Mutating a minibinder against a DUF551 domain-containing protein

This site on the DUF551 domain-containing protein posed a problem of mixed chemistry. A short stretch of strand and several loops presented aromatic rings, backbone hydrogen-bonding groups and charges of both signs, all to be matched by a helical binder of 70 residues. Every effect described here was judged from predicted structures, and none was confirmed by experiment.

Target sequence: MNCIKNGKFTGDSCFGCKVYAVDCEIRDRIYKNRWISVSERLPKNEERVLICADRKCFNGKVIQIRTTAMYEDGTMHTEESGCTWEDNDFEYCDEKDDYIIPEGWWEQNMYGEEFSLVDDFVTHWMPLPDYPLVR

Starting binder: QTAKEMVGLMPARFVERLLKKGAKSVLENGVDPEEALEAFFKSVSDNADVRKYLATLLRKEVEEEKAAAQ

Predicted starting complex, target first:
Amino acid sequence: MNCIKNGKFTGDSCFGCKVYAVDCEIRDRIYKNRWISVSERLPKNEERVLICADRKCFNGKVIQIRTTAMYEDGTMHTEESGCTWEDNDFEYCDEKDDYIIPEGWWEQNMYGEEFSLVDDFVTHWMPLPDYPLVR
Amino acid sequence: QTAKEMVGLMPARFVERLLKKGAKSVLENGVDPEEALEAFFKSVSDNADVRKYLATLLRKEVEEEKAAAQ
Repeated sequence: MNCIKNGKFTGDSCFGCKVYAVDCEIRDRIYKNRWISVSERLPKNEERVLICADRKCFNGKVIQIRTTAMYEDGTMHTEESGCTWEDNDFEYCDEKDDYIIPEGWWEQNMYGEEFSLVDDFVTHWMPLPDYPLVR
Repeated sequence: QTAKEMVGLMPARFVERLLKKGAKSVLENGVDPEEALEAFFKSVSDNADVRKYLATLLRKEVEEEKAAAQ
């Protein structure tokens, strides 16, 4: 694997590299691209991430799915959210005259306009990959 | 592929929640089960055969909710 520094390939090999454990952009990119268990930690509120989840299908089969979603920790209010929330089942907050977004995983439609609850058992997540390197 | 097979691949929790909310809406608002299901679909292409099959399941759920209310 060729070394990357400041977003550029350097041509150097990783073999025998002294800084790999401490200050290595290639290692940091690999680490960002690993699945993180939901039992280990959760992403920040409303951060778009990749998720892996177990779907119990209505026919009884269990399959594994992957998609994008965001996590809500149950403390965000609809008026403070960066997303549109049209479901009125949420708990009303008299103090702010708005609603509290339920804790859970939420996925967008393909247009990014609305969120709906992820009905699958989310087991892992990872950050979205970086944009491609500019050439 | 039939509507039953398509619904069978949906998340069980989603289908169960849809039928419970739909039955409550039917009983409280007097709407047709098929019409109640349209209210729960957002921005997704609606499949009339899937909606009709779900409506048969919803009619059964409505009857169970009526019996429970007695």

In the starting model, the backbone of binder residues G8, M10 and A12 hydrogen-bonded to that of target K56, F58 and N59. Binder V7, A12, V15 and L57 gathered around target F58, while P11, R13, F14 and R17 met target D119. A script chose the mutations and applied them to the template, meaning the best design up to that point.

Step 1. R13K improved the modelled interface. This position in binder helix 2 rested against target D119 both before and after the mutation. Lysine kept a positive charge near the carboxylate with a slimmer end group, but no new contact accounted for the gain. K13 entered the template.

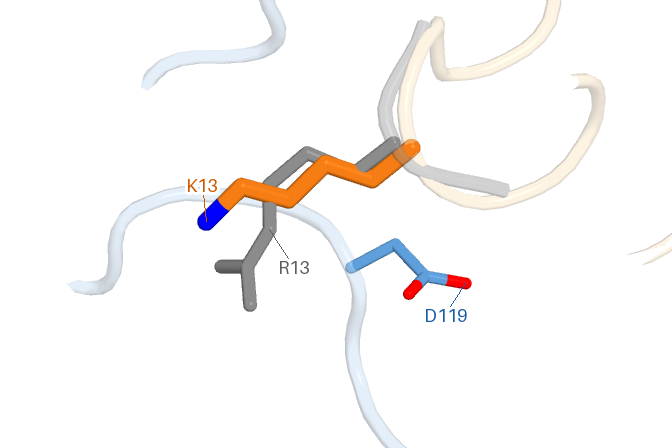
Binder R13K beside target D119, with the old side chain in gray, the new one in orange and target residues in blue. These views use one predicted model apiece and draw its polar contacts as dashes; the description keeps to bonds found in a majority of the models.

Step 2. With P11T+F14W, the modelled interface deteriorated sharply, and the binder could no longer be placed with confidence. P11, in the loop before helix 2, had lain against target R55 and D119, and F14, in that helix, against D119. Threonine may have loosened the loop, or the large indole may have crowded the aspartate; this step could not distinguish the two.

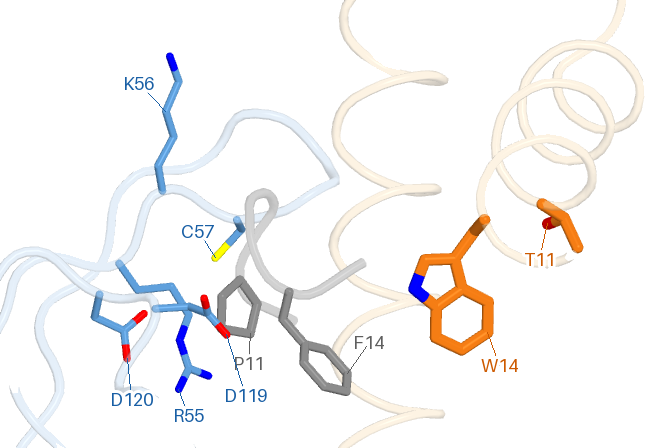
P11T+F14W laid onto the earlier pose, with target R55, K56, C57, D119 and D120.

Step 3. M10E was expected to hurt badly and yielded no reliable pose. This binder loop residue had formed a backbone hydrogen bond with target F58. Glutamate offers the same backbone groups, so the side chain presumably mattered indirectly, perhaps because a nonpolar methionine held the loop in shape where a charge could not.

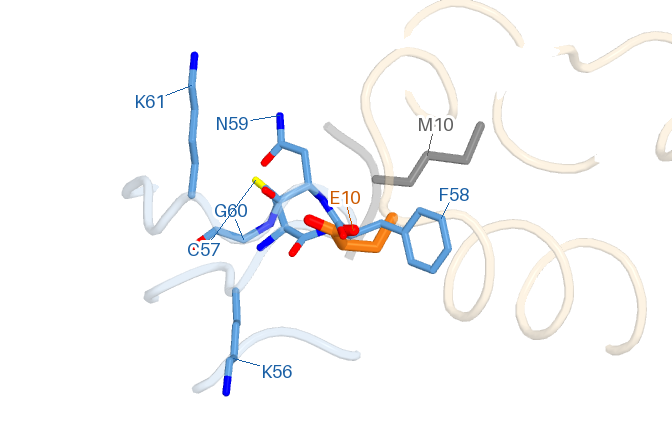
M10E overlaid on the earlier pose, near target residues K56 through K61.

Step 4. The modelled interface deteriorated with L9A+L57R. Position 9, ending binder helix 1, only grazed target R55, C57 and N59 with either side chain. In helix 4, R57 still touched target F58, though a charged group seemed a poorer neighbor for the ring than leucine. Elsewhere, P11 and F14 lost contact with target D119, and K21 lost its salt bridge to target D89. Neither mutation could be blamed alone.

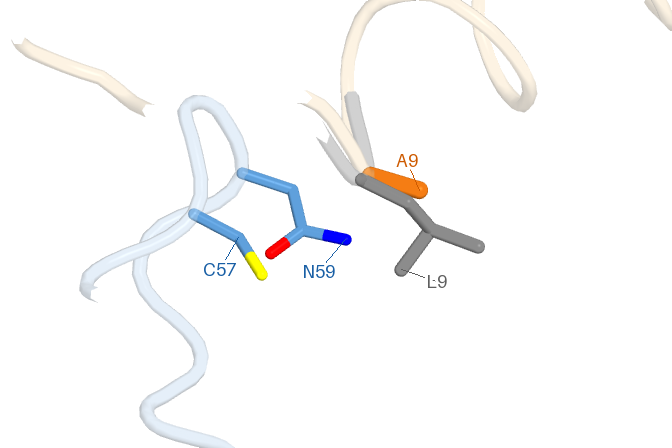
The L9A mutation, shown with target C57 and N59.

Step 5. R17K+K42L left the modelled interface about level, and the template stayed as it was. In binder helix 2, lysine preserved the salt bridge that R17 had made to target D119. In helix 3, leucine gave up the K42 salt bridge to target D87 and found no steady partner, while P11 and F14 slipped away from D119. These contacts appeared dispensable as long as position 17 kept its ion pair.

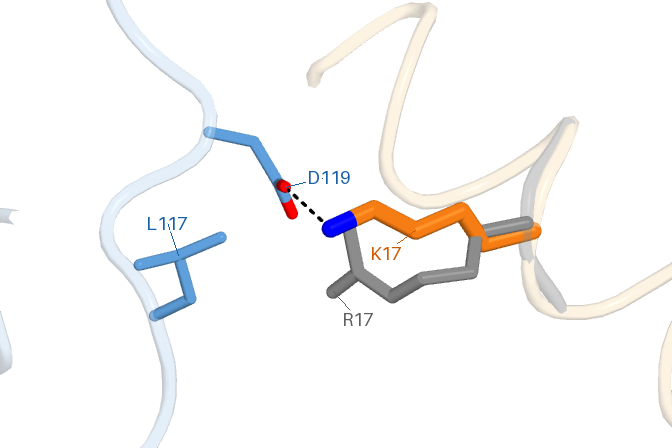
R17K alongside target L117 and D119.

Step 6. P11F+F14H caused a large deterioration, leaving the binder's placement uncertain. The loop proline that had met target R55 and D119 became a bulky aromatic, and the helix 2 phenylalanine beside D119 became a mostly neutral imidazole. As in step 2, both positions changed together, so crowding at 11 could not be separated from a poor fit at 14.

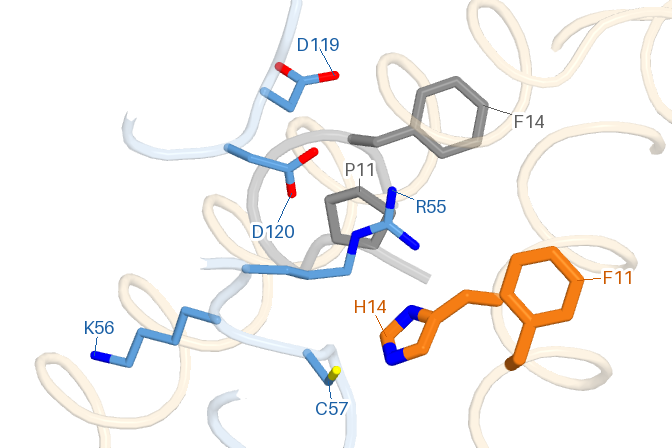
P11F+F14H placed on the earlier pose, with target R55, K56, C57, D119 and D120.

Step 7. V7A+A12Y was predicted to hurt severely, and no dependable complex emerged. V7 in binder helix 1 had touched target F58, and A12 at the start of helix 2 had paired its backbone with target K56. Alanine offered the ring less cover, and tyrosine may have been too large for so close a backbone approach. Either could have contributed.

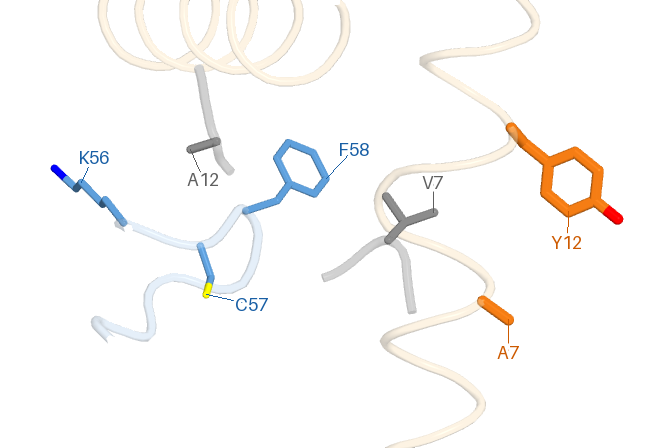
A12Y+V7A superimposed on the earlier pose, beside target K56, C57 and F58.

Step 8. V7M made the modelled interface worse. Valine in binder helix 1 had sat against target F58, whereas methionine scarcely reached the ring despite its greater length. A flexible nonpolar chain was apparently a poor substitute for a compact, branched one.

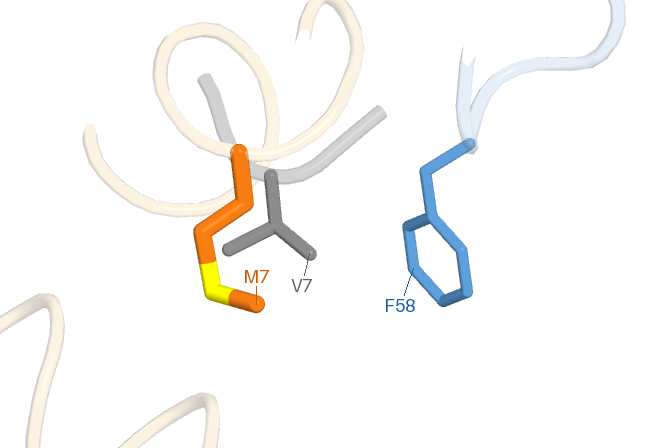
V7M next to target F58.

Step 9. R17Q brought a steep deterioration and no trustworthy pose. Glutamine can still donate hydrogen bonds from binder helix 2, but it lacks the charge behind the arginine's salt bridge to target D119. Since lysine had been tolerated in step 5, the positive charge was probably what counted.

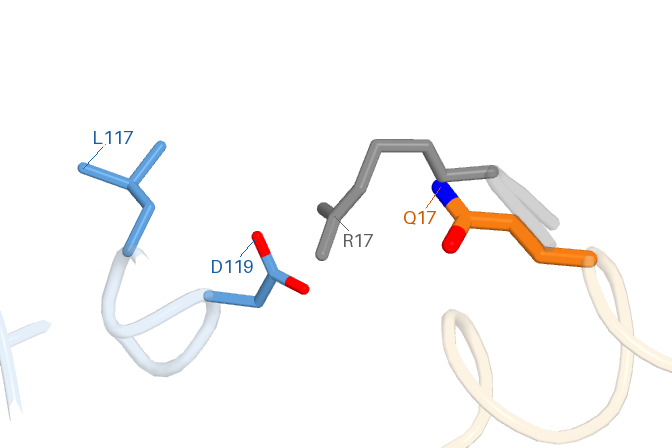
R17Q laid onto the earlier pose, with target L117 and D119.

Step 10. R17E was likewise expected to hurt greatly, again without a confident placement. It replaced the same salt bridge with a carboxylate that would face target D119 and repel it. Together with step 9, this suggested that removing the cation was already enough to unsettle the modelled complex.

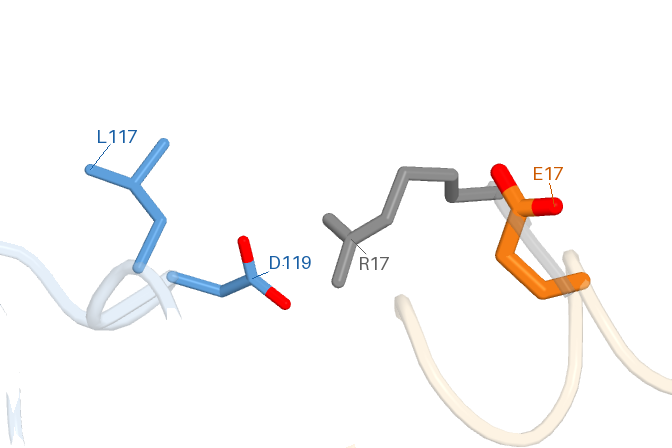
R17E overlaid on the earlier pose, with target L117 and D119.

Step 11. Under V7L, the modelled interface deteriorated. Unlike methionine, leucine maintained the contact from binder helix 1 to target F58, so lost contact was not the explanation. Both larger side chains had fared worse than valine, which pointed to a preference for its size or branching.

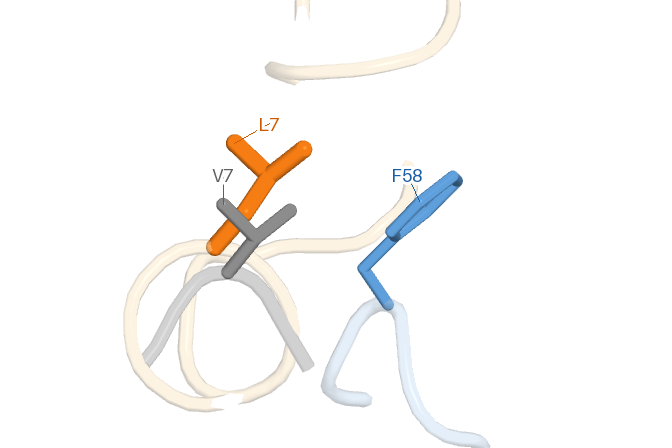
V7L beside target F58.

Step 12. P33D+E65A improved the modelled interface, and both mutations were carried into the template. Neither binder position, 33 in a loop or 65 in helix 4, touched the target steadily before or after, and the K21 salt bridge to target D89 disappeared. The contacts did not explain the gain. An indirect effect on the binder's fold was possible, but could not be assigned to either mutation.

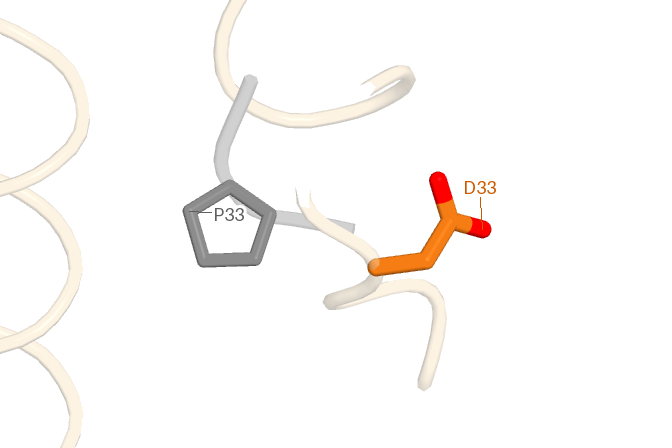
P33D with the old binder laid onto the new pose, where no target residue was near enough to draw.

Step 13. R17K+K42H was expected to hurt. K17 again kept the salt bridge from helix 2 to target D119. In this template, the backbone of K42 in helix 3 had hydrogen-bonded to target Y111, and H42 made no lasting contact. Binder A12 gained packing against target K56, but L9 lost a backbone hydrogen bond to target R55 and P11 left D119. The contrast with step 5 could have come from the histidine or from the altered template.

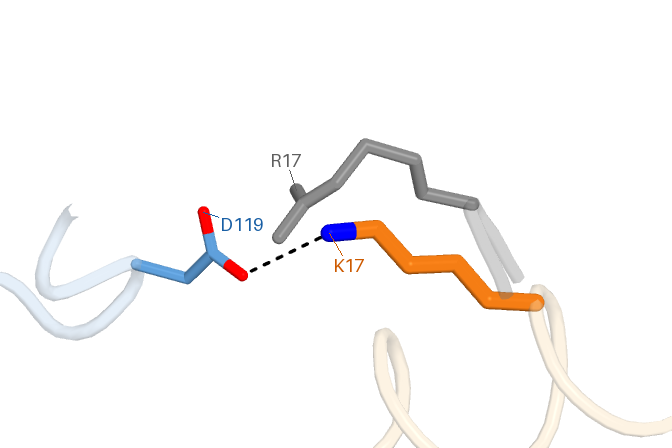
R17K shown with target D119.

Step 14. The modelled interface deteriorated markedly with G8K+V15M. At position 8 in binder helix 1, the backbone pairing with target F58 and N59 survived, but a further hydrogen bond to N59 gave way to packing. In helix 2, M15 touched F58 as valine had. Glycine may have allowed an approach that a side chain hindered, or methionine may have fitted the ring poorly; neither was tested alone.

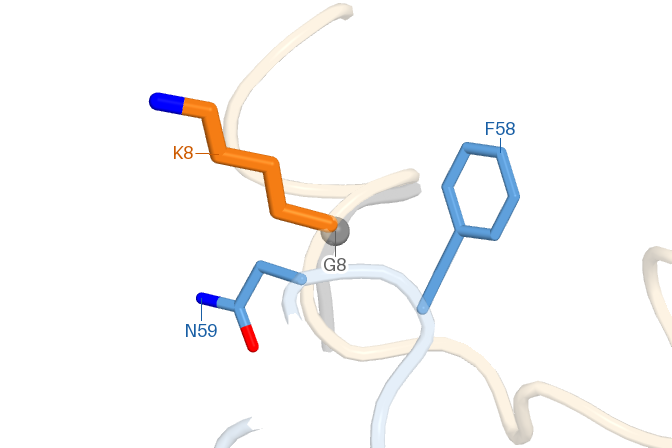
G8K with target F58 and N59.

Step 15. F14K improved the modelled interface and joined the template. Like phenylalanine, lysine lay against target D119 from binder helix 2, without forming a salt bridge to it. A cation probably suited this acidic patch better than an aromatic ring, adding to the positive charge of K13 and R17.

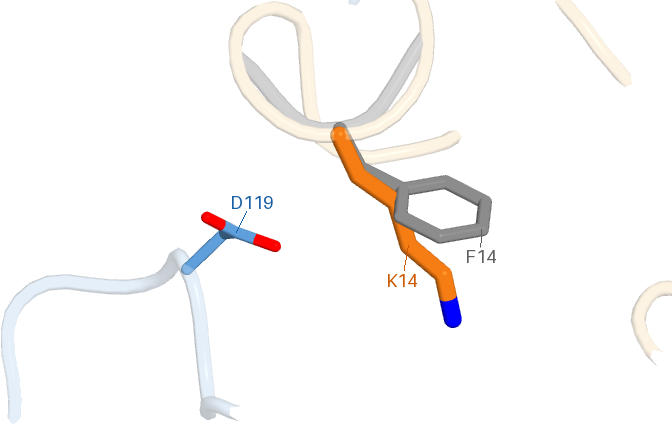
F14K next to target D119.

Step 16. P11T made no appreciable difference to the modelled interface and was not kept. Threonine preserved the binder loop's packing against target R55 and D119, extended it to D120, and hydrogen-bonded to R55 and D120. Those bonds may merely have offset the loss of proline's rigidity. The result cast suspicion on F14W in step 2, although the template had since changed.

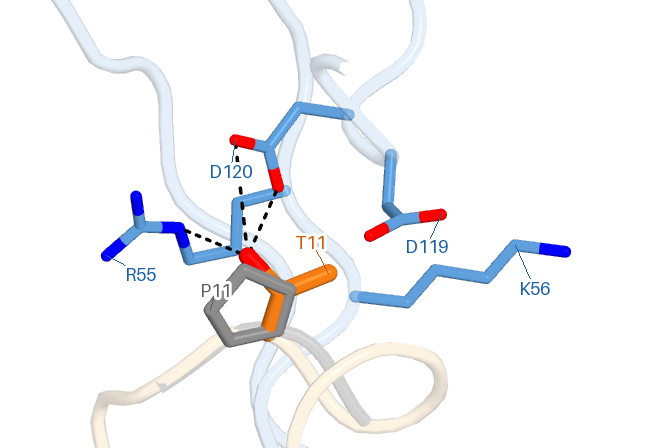
P11T among target R55, K56, D119 and D120.

Step 17. L9V was essentially neutral, so leucine remained. Both residues hydrogen-bonded to target R55 through their backbone at the end of binder helix 1. That interaction did not require a particular side chain, which plausibly explained why a smaller nonpolar residue served equally well.

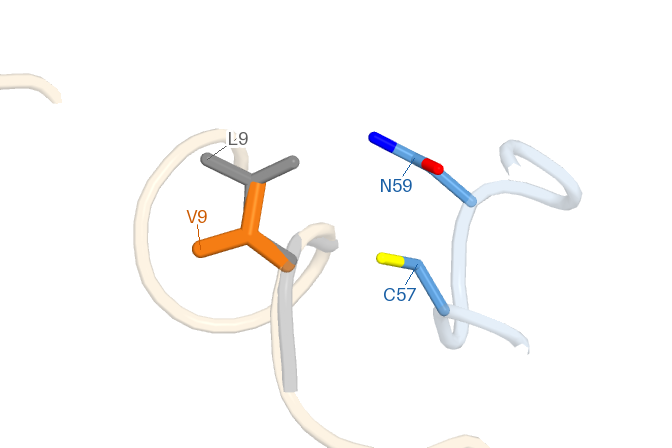
L9V with target C57 and N59.

Step 18. After P11S+A65E, the modelled interface was about unchanged, and neither mutation was adopted. Serine in the binder loop still touched target R55 but no longer D119, while binder K14 gained a salt bridge to target E107. Position 65 in helix 4 stayed out of steady contact. Restoring its glutamate at no net cost hinted that E65A had mattered little in step 12, though the accompanying serine left this uncertain.

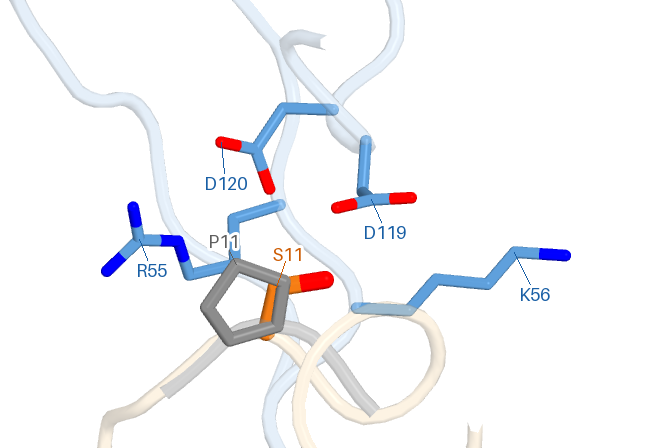
P11S near target R55, K56, D119 and D120.

The best design overall was the template from step 15, carrying R13K+F14K+P33D+E65A. Its interface was predicted with confidence and was far better than that of the starting model.

Final binder: QTAKEMVGLMPAKKVERLLKKGAKSVLENGVDDEEALEAFFKSVSDNADVRKYLATLLRKEVEEAKAAAQ

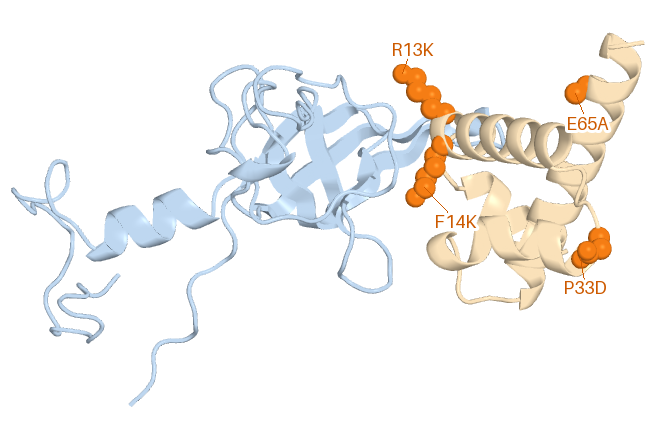
The whole final complex, with the target in pale blue, the binder in pale orange and side chains that differ from the start as orange spheres.

The predictions favored a binder that matched two features of this target. The first was the stretch from R55 to N59, engaged by the backbone of binder G8, L9, M10 and A12, with target F58 covered by nonpolar V7, V15 and L57. Valine was preferred over longer side chains at 7, and methionine over glutamate at 10. Variants that enlarged G8, A12 or V15, or put a charge at 57, all fared worse, although each carried a second mutation.

The second feature was target D119, which favored positive side chains on helix 2: lysine at 13 and 14, and above all a cation at 17, where arginine was the safer choice and neutral or acidic replacements were the ones to avoid. Position 11 accepted proline or a small hydroxyl-bearing residue, and 9 accepted leucine or valine, whereas paired changes that put a new ring at 11 or 14 lost the pose. Peripheral contacts with target D87 and D89 appeared negotiable, and extra hydrogen bonds did not by themselves raise the predicted quality of the interface.